Researcher: The target is a DUF2255 family protein from Lactobacillaceae: MWTQEELDAIDQEDSLFISIPNAEGKMHKPTYIWGVSSNGSFYARGASGVTSKWYQAALVAKKAHIVIGSVEKDVILEFPTDIKTKINVDKAFRQKYNSYLDLMTSEAVSAATVKMIPIN

The starting design is a 79-residue minibinder: MKRYEGLTAAELRRELRRAFAAAREALKRNPEKFRPGMRRILQNPELIESFIDHFVGGEPLIKMGEAFLEELDELLAEQ

A model of the two together, with the target as the first chain:
């Protein structure tokens, strides 16, 4: 579970970098994406939606390494598709970001929502 | 005062690389000018390239990149 200190640090930073391991464990280059906390959980979206290379790699690996501000962590990935999560995560994006919200909450971008669960 | 508008992906990449090189030099002299997250990006060339790759990925992102570039230039111009 994320600590409150980690969630507070995450909320202060706009830029999330995600790196996905391949089948041999080699990490792909970090990809810049967006991240928000919602109800004690941490979620990500990337601008290119479900066709992006990072998202497709994430679907296979189901784990990643993330960097956001001072936070650096290994995570397990889940891929929520329920409307309640979409609504709550959209709200979190509108509360955290102040530009390009139409893109961040668009159908195409929100379809690639990823939940990040810390490994510890 | 310069405004970035209508850049191609190649032009935006070039301008962002130039601005980040200047930002890396500014970081050496005055790290407090940058937020901690930006300092981590500036200290890691792979993250810089990933950040730039994000903005050159299509029309709405290019406009976001132009706005970021203007903000960064303004920050670098401050005393």

How does it sit?

Modeller: Every structure and outcome here is a computed prediction, not a measurement. The binder's Ile41 in helix 2 and Leu47, Ser50 and Phe51 in helix 3 gather around target Phe17, on a strand. Binder Phe51 and His54 meet target Tyr32. On one flank, binder Arg35 and Arg40 make polar contacts; on the other, helix 4 reaches target Ala47 and Tyr100. This design is our first baseline.

Researcher: Would the p.Met64Ala variant bind more weakly than the baseline, or more strongly?

Modeller: More weakly, the prediction says. In helix 4, Met64 rests against target Tyr100 and hydrogen-bonds to it through the binder backbone. The variant has no reliable placement. Alanine retains the backbone groups, so the missing nonpolar side chain is the likelier cause.

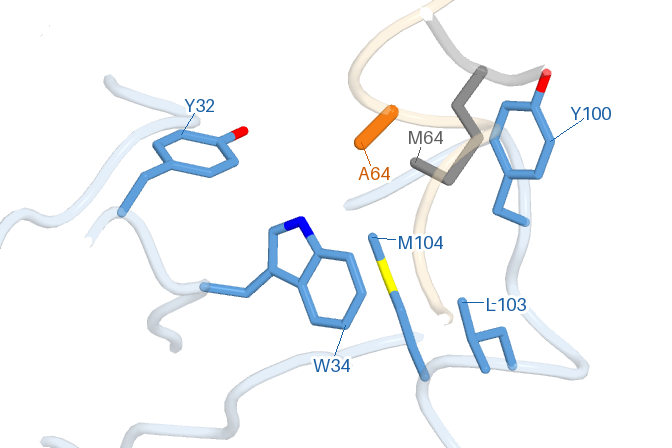
The p.Met64Ala variant is overlaid on the baseline pose near target Tyr32, Trp34 and Tyr100, with the old side chain gray, the new one orange and target residues blue. Each close-up shows one of several predicted models, with close polar atoms joined by dashes; the text counts only contacts that most of the models share.

Researcher: Label p.Ser50Gln as a gain, a loss or neutral for binding.

Modeller: A large predicted loss. Ser50 touches target Phe17 and hydrogen-bonds to the backbone of target Pro30. The variant's position is uncertain, but glutamine, though also polar, is probably too long for so close an approach.

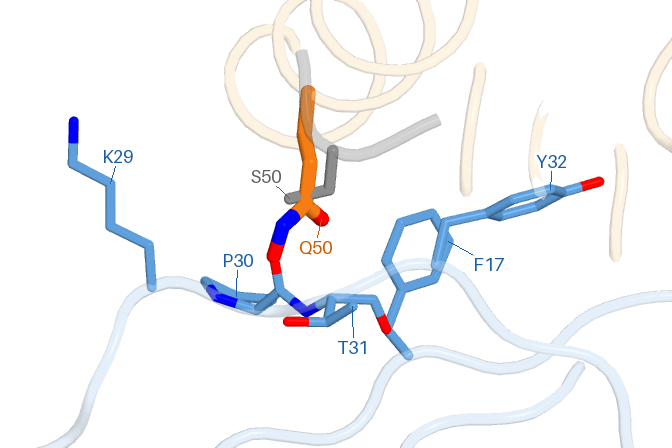
Replacement p.Ser50Gln is shown with target Phe17, Pro30 and Tyr32.

Researcher: What is the net effect of p.Arg35Ser with p.Leu61Phe?

Modeller: A net loss in modelled binding. From a binder loop, Arg35 hydrogen-bonds to the backbone of target Gln12, while Leu61 in helix 4 lies against target Ala47. Serine may lack the reach, or phenylalanine may crowd its site. No dependable complex emerges, and their effects can't be separated.

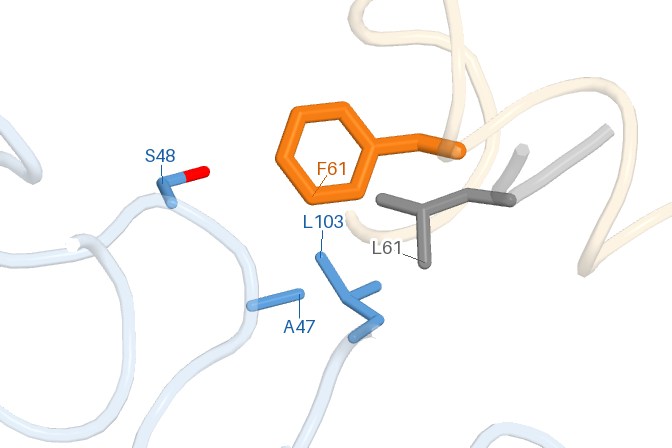
Replacement p.Leu61Phe is shown with target Ala47, Ser48 and Leu103.

Researcher: What's the binding outcome of p.His54Leu?

Modeller: A predicted reduction. His54, in helix 3, leans against target Tyr32 and Trp34, and the leucine variant finds no clear fit. Those aromatic neighbours may prefer a flat, partly polar ring to a branched hydrocarbon.

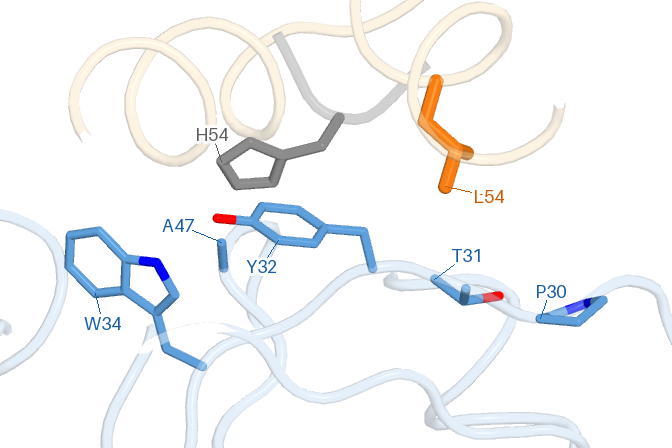
Replacement p.His54Leu is shown with target Tyr32, Trp34 and Ala47.

Researcher: Frankly, is p.Ile41Leu with p.Leu47Val bad news for binding?

Modeller: Yes, binding is expected to suffer. Both original residues touch target Phe17, and Leu47 also meets target Pro30. The variant can't be placed reliably despite staying hydrophobic. That suggests length and branching matter here, though either replacement could be responsible.

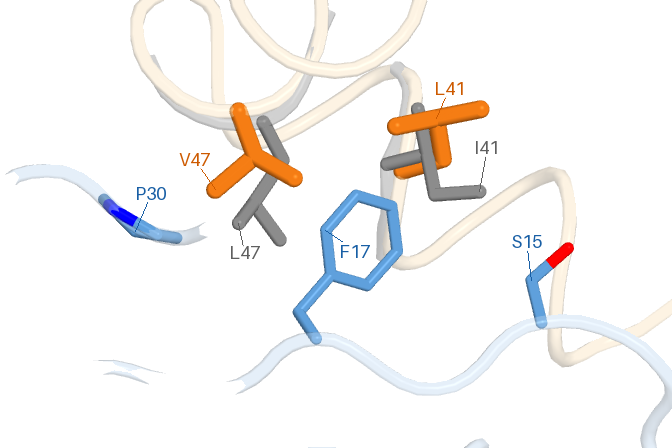
Replacements p.Ile41Leu and p.Leu47Val are overlaid on the baseline pose near target Ser15, Phe17 and Pro30.

Researcher: I only have budget for variants that improve binding. Does p.Arg18Glu qualify?

Modeller: It qualifies; predicted binding goes up, and this becomes the baseline. Neither residue at this helix 1 position keeps contact with the target. Elsewhere, binder Arg35 gains a salt bridge to target Glu13, and binder Ile62 settles against target Ala47 and Leu103. Binder His54 leaves target Trp34, and binder Leu61 leaves target Ala47. Reversing a charge in an arginine-rich helix may ease internal repulsion, but no direct contact explains the gain.

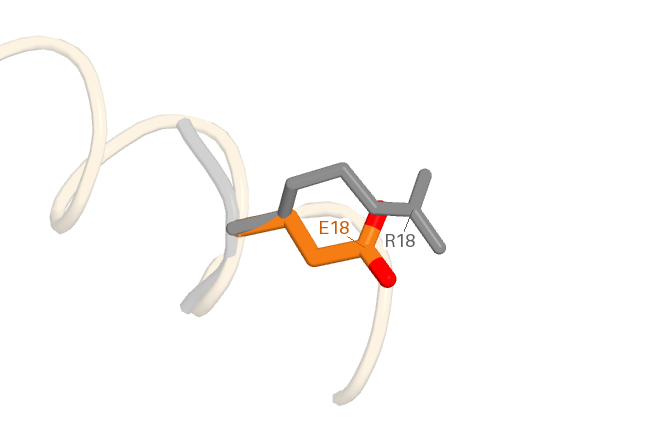
Replacement p.Arg18Glu is shown with the old binder overlaid on the new pose and no target residue close enough to draw.

Researcher: Would p.Leu47Met bind more weakly than this baseline, or more strongly?

Modeller: Far more weakly, by prediction. Methionine keeps leucine's contacts with target Phe17 and Pro30 and adds target Val67. However, binder Ser50 loses its snug fit against target Phe17 and Pro30, while gaining a hydrogen bond to the backbone of target Tyr32. The longer side chain may nudge helix 3 out of place, so an added contact needn't help.

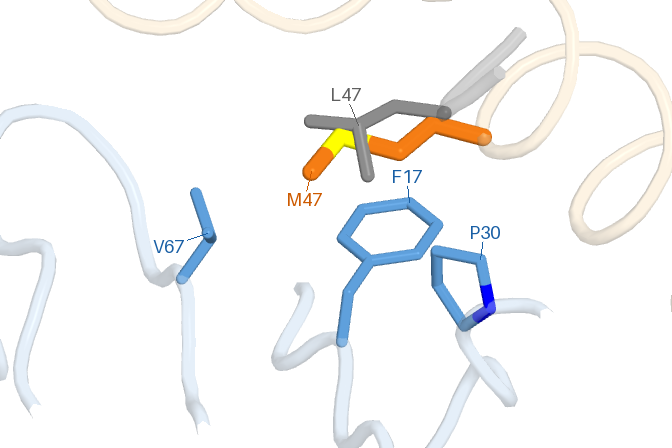
Replacement p.Leu47Met is shown with target Phe17, Pro30 and Val67.

Researcher: Gain, loss or neutral: p.His54Ala with p.Lys63Glu?

Modeller: A large computed loss. In the baseline, His54 touches target Tyr32, and the backbone of Lys63, in helix 4, hydrogen-bonds to target Tyr100. The variant has no convincing bound arrangement. Alanine removes the ring and glutamate reverses a charge; either or both could matter.

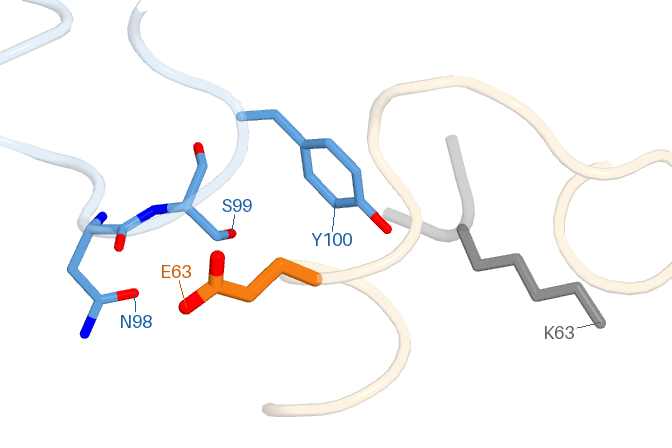
Replacement p.Lys63Glu is overlaid on the baseline pose near target Asn98, Ser99 and Tyr100.

Researcher: What is the net effect of p.Leu47Phe with p.Met64Gln?

Modeller: A large net loss in predicted binding. Leu47 fits against target Phe17 and Pro30, and in this baseline Met64 lies against target Tyr32 and Trp34. Phenylalanine may overfill one site, while glutamine's polar amide may suit the other poorly. Without a trustworthy pose, both remain inferences.

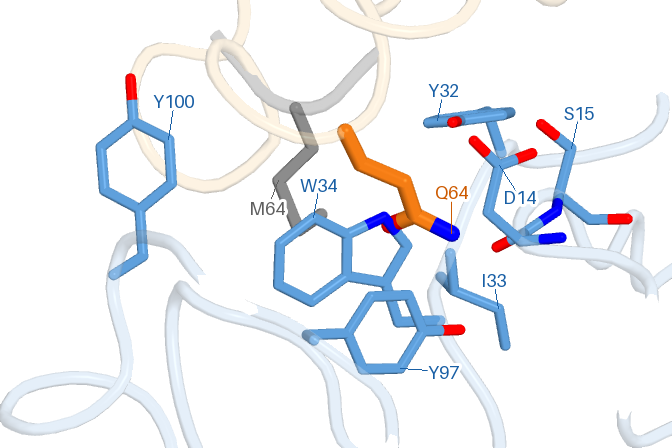
Replacement p.Met64Gln is overlaid on the baseline pose near target Tyr32, Trp34 and Tyr100.

Researcher: What's the binding outcome of p.Arg17Glu?

Modeller: No meaningful shift is predicted, so it isn't kept. This helix 1 position has no lasting target contact with either residue. Binder Glu49 gains a salt bridge to target Lys29, and binder Met64 reaches target Ala47, without evident benefit.

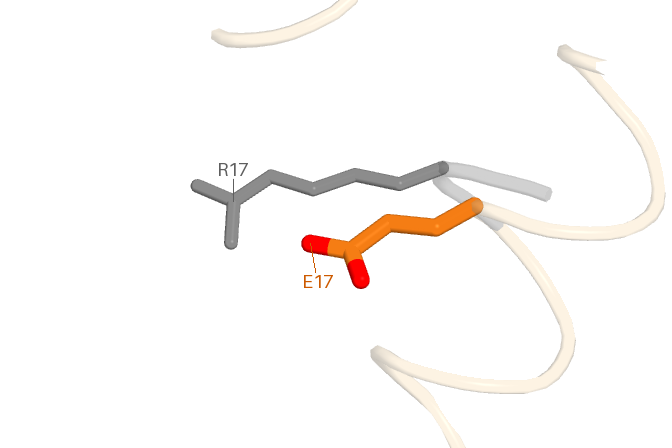
Replacement p.Arg17Glu is shown with no target residue near enough to draw.

Researcher: Is p.Leu47Met with p.Met64Ala bad news for binding?

Modeller: Yes, modelled binding suffers badly, and no clear docking emerges. The pair alters the fit against target Phe17 and Pro30 and trims the side chain that met target Tyr32 and Trp34. Each replacement was unfavorable alone, p.Met64Ala in the starting design, so both plausibly contribute.

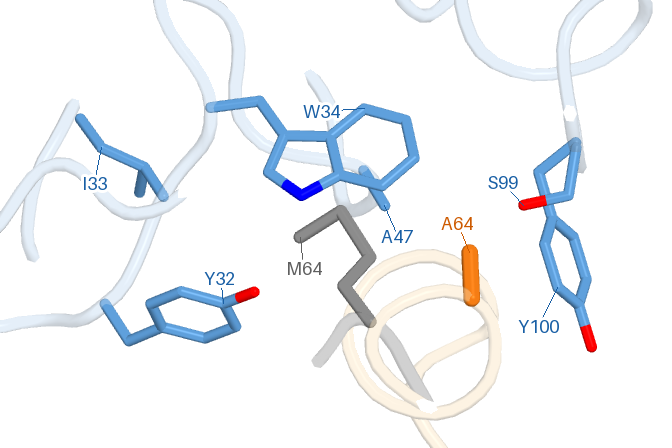
Replacement p.Met64Ala is shown with target Tyr32, Trp34 and Tyr100.

Researcher: Does p.His54Asn qualify for my budget?

Modeller: It doesn't; predicted binding drops sharply. Histidine meets target Tyr32, whereas the variant's placement is unresolved. Asparagine offers polar groups without a ring. Since nonpolar leucine also fell short, histidine's ring shape probably matters.

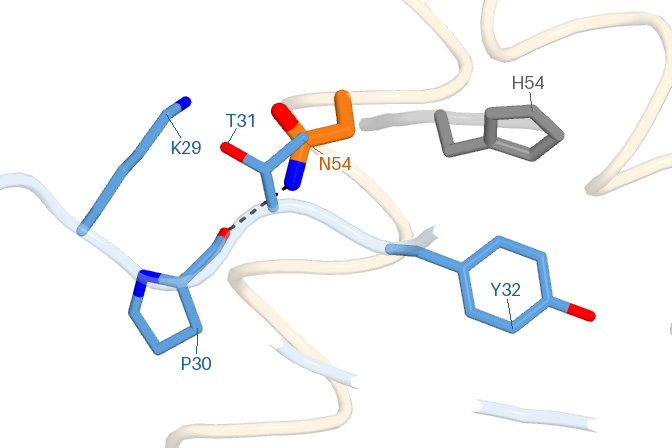
Replacement p.His54Asn is shown with target Pro30, Thr31 and Tyr32.

Researcher: Would p.Ser50Tyr make binding weaker or stronger?

Modeller: Much weaker is the expectation. Serine nestles against target Phe17 and Pro30 and bonds to the latter's backbone; tyrosine yields no dependable pose. As with glutamine, the likely problem is excess bulk, which keeping a hydroxyl doesn't offset.

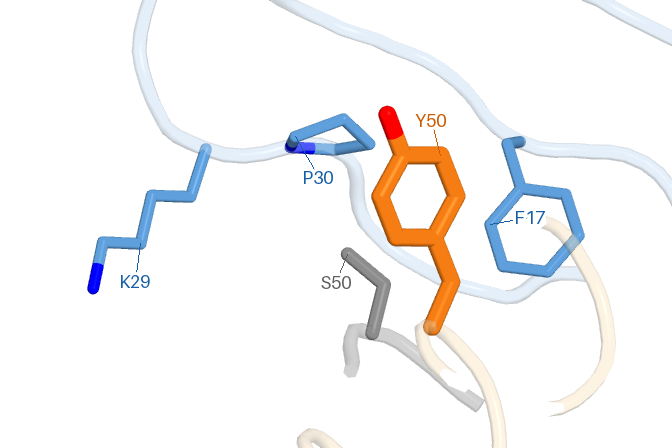
Replacement p.Ser50Tyr is shown with target Phe17, Lys29 and Pro30.

Researcher: Label p.Phe55Arg with p.Gly57Ala as gain, loss or neutral.

Modeller: A predicted gain, and both join the baseline. Neither helix 3 position had a consistent target contact. Arg55 now grazes target Tyr32, while Ala57 still has none. Binder Arg35 regains its bond to the backbone of target Gln12, binder His54 returns to target Trp34, and binder Pro60 meets target Tyr100. Packing is lost between binder Ser50 and target Pro30, and between binder Ile62 and target Ala47 and Leu103. Arginine may suit the interface rim, and alanine may steady the helix better than flexible glycine, but neither earns the credit alone.

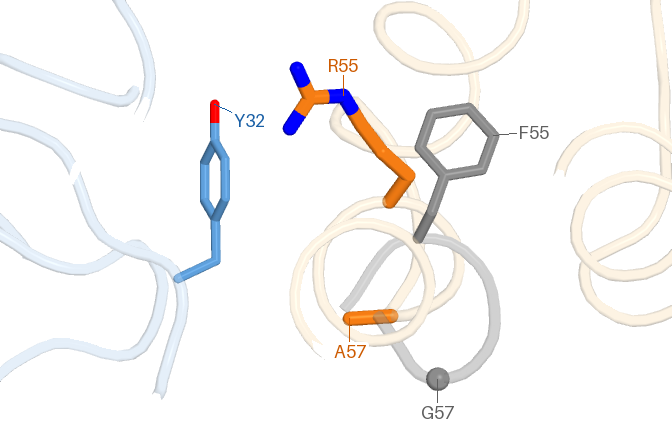
Replacements p.Phe55Arg and p.Gly57Ala are shown with target Tyr32.

Researcher: What is the net effect of p.Arg17Glu with p.Ile48Thr?

Modeller: A net gain in computed binding, so both are carried forward. These positions, in helices 1 and 3, hold no persistent target contact before or after, and binder Arg35 loses its salt bridge to target Glu13. The contacts don't explain the gain. The neutral result for p.Arg17Glu hints at a role for the smaller, more polar threonine, but that was on another baseline.

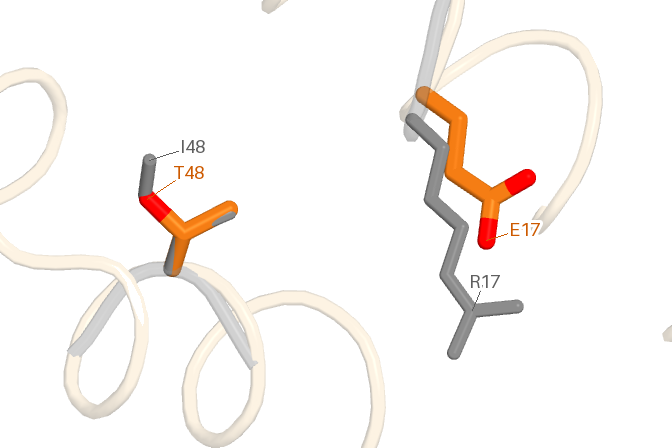
Replacements p.Arg17Glu and p.Ile48Thr are shown with no target residue close enough to draw.

Researcher: What's the binding outcome of p.Ile41Val with p.Arg55Phe?

Modeller: A steep predicted reduction. Ile41 touches target Phe17, and in this baseline Arg55 hydrogen-bonds to target Tyr32. Valine is a carbon shorter, and phenylalanine's side chain can't donate that bond. The variant's pose is uncertain, and either change could be to blame.

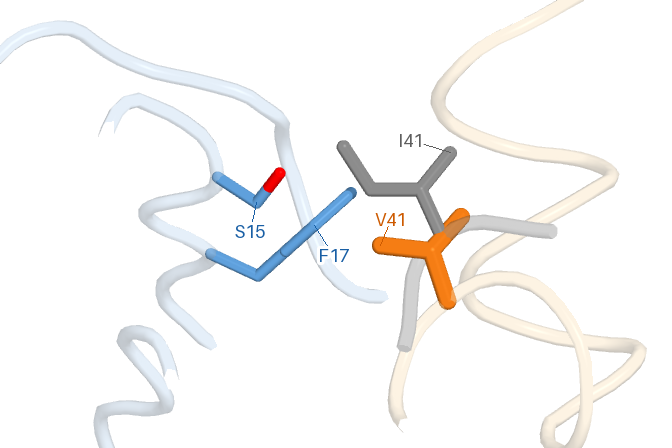
Replacement p.Ile41Val is shown with target Ser15 and Phe17.

Researcher: Is p.Arg35Val bad news for binding?

Modeller: Yes, predicted binding suffers greatly. Arg35 lies along target Gln12 and hydrogen-bonds to both its backbone and its side chain. Valine only brushes target Glu13, apparently lacking the reach and hydrogen-bond donors this polar patch calls for.

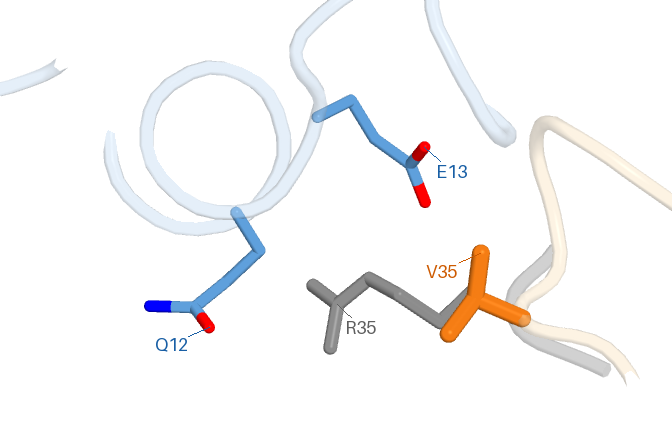
Replacement p.Arg35Val is shown with target Gln12 and Glu13.

Researcher: Which design comes out best overall?

Modeller: The one carrying p.Arg17Glu, p.Arg18Glu, p.Ile48Thr, p.Phe55Arg and p.Gly57Ala. It is predicted to bind far better than the starting design, with a confidently modelled interface.

Its sequence is: MKRYEGLTAAELRRELEEAFAAAREALKRNPEKFRPGMRRILQNPELTESFIDHRVAGEPLIKMGEAFLEELDELLAEQ

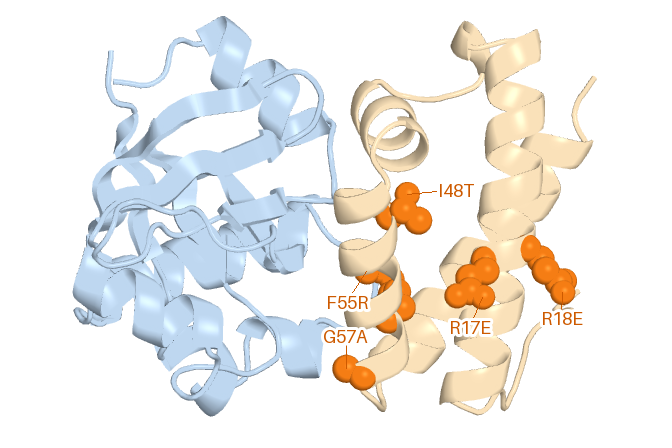
The whole final complex is shown with the target pale blue, the binder pale orange and side chains that differ from the start as orange spheres.

Researcher: What does this target want from a binder?

Modeller: The predictions favor a closely fitted nonpolar centre: binder Ile41 and Leu47 against target Phe17, and a small Ser50 bonding to the backbone of target Pro30. Across the target's aromatic Tyr32, Trp34 and Tyr100, the preferred design keeps the rings of Phe51 and His54 and the long, nonpolar Met64, with Leu61 alongside.

At the edges, they favor long hydrogen-bond donors: binder Arg35 at target Gln12, and probably binder Arg55 at target Tyr32. Binder Arg40 forms a salt bridge with target Glu72, though no variant tests it.

They argue against enlarging binder position 50, reshaping 47, removing the ring at 54, or shortening 35 or 64. The predicted gains all come from positions that initially have no sustained target contact, so the favored approach is to preserve the central fit and vary its surroundings.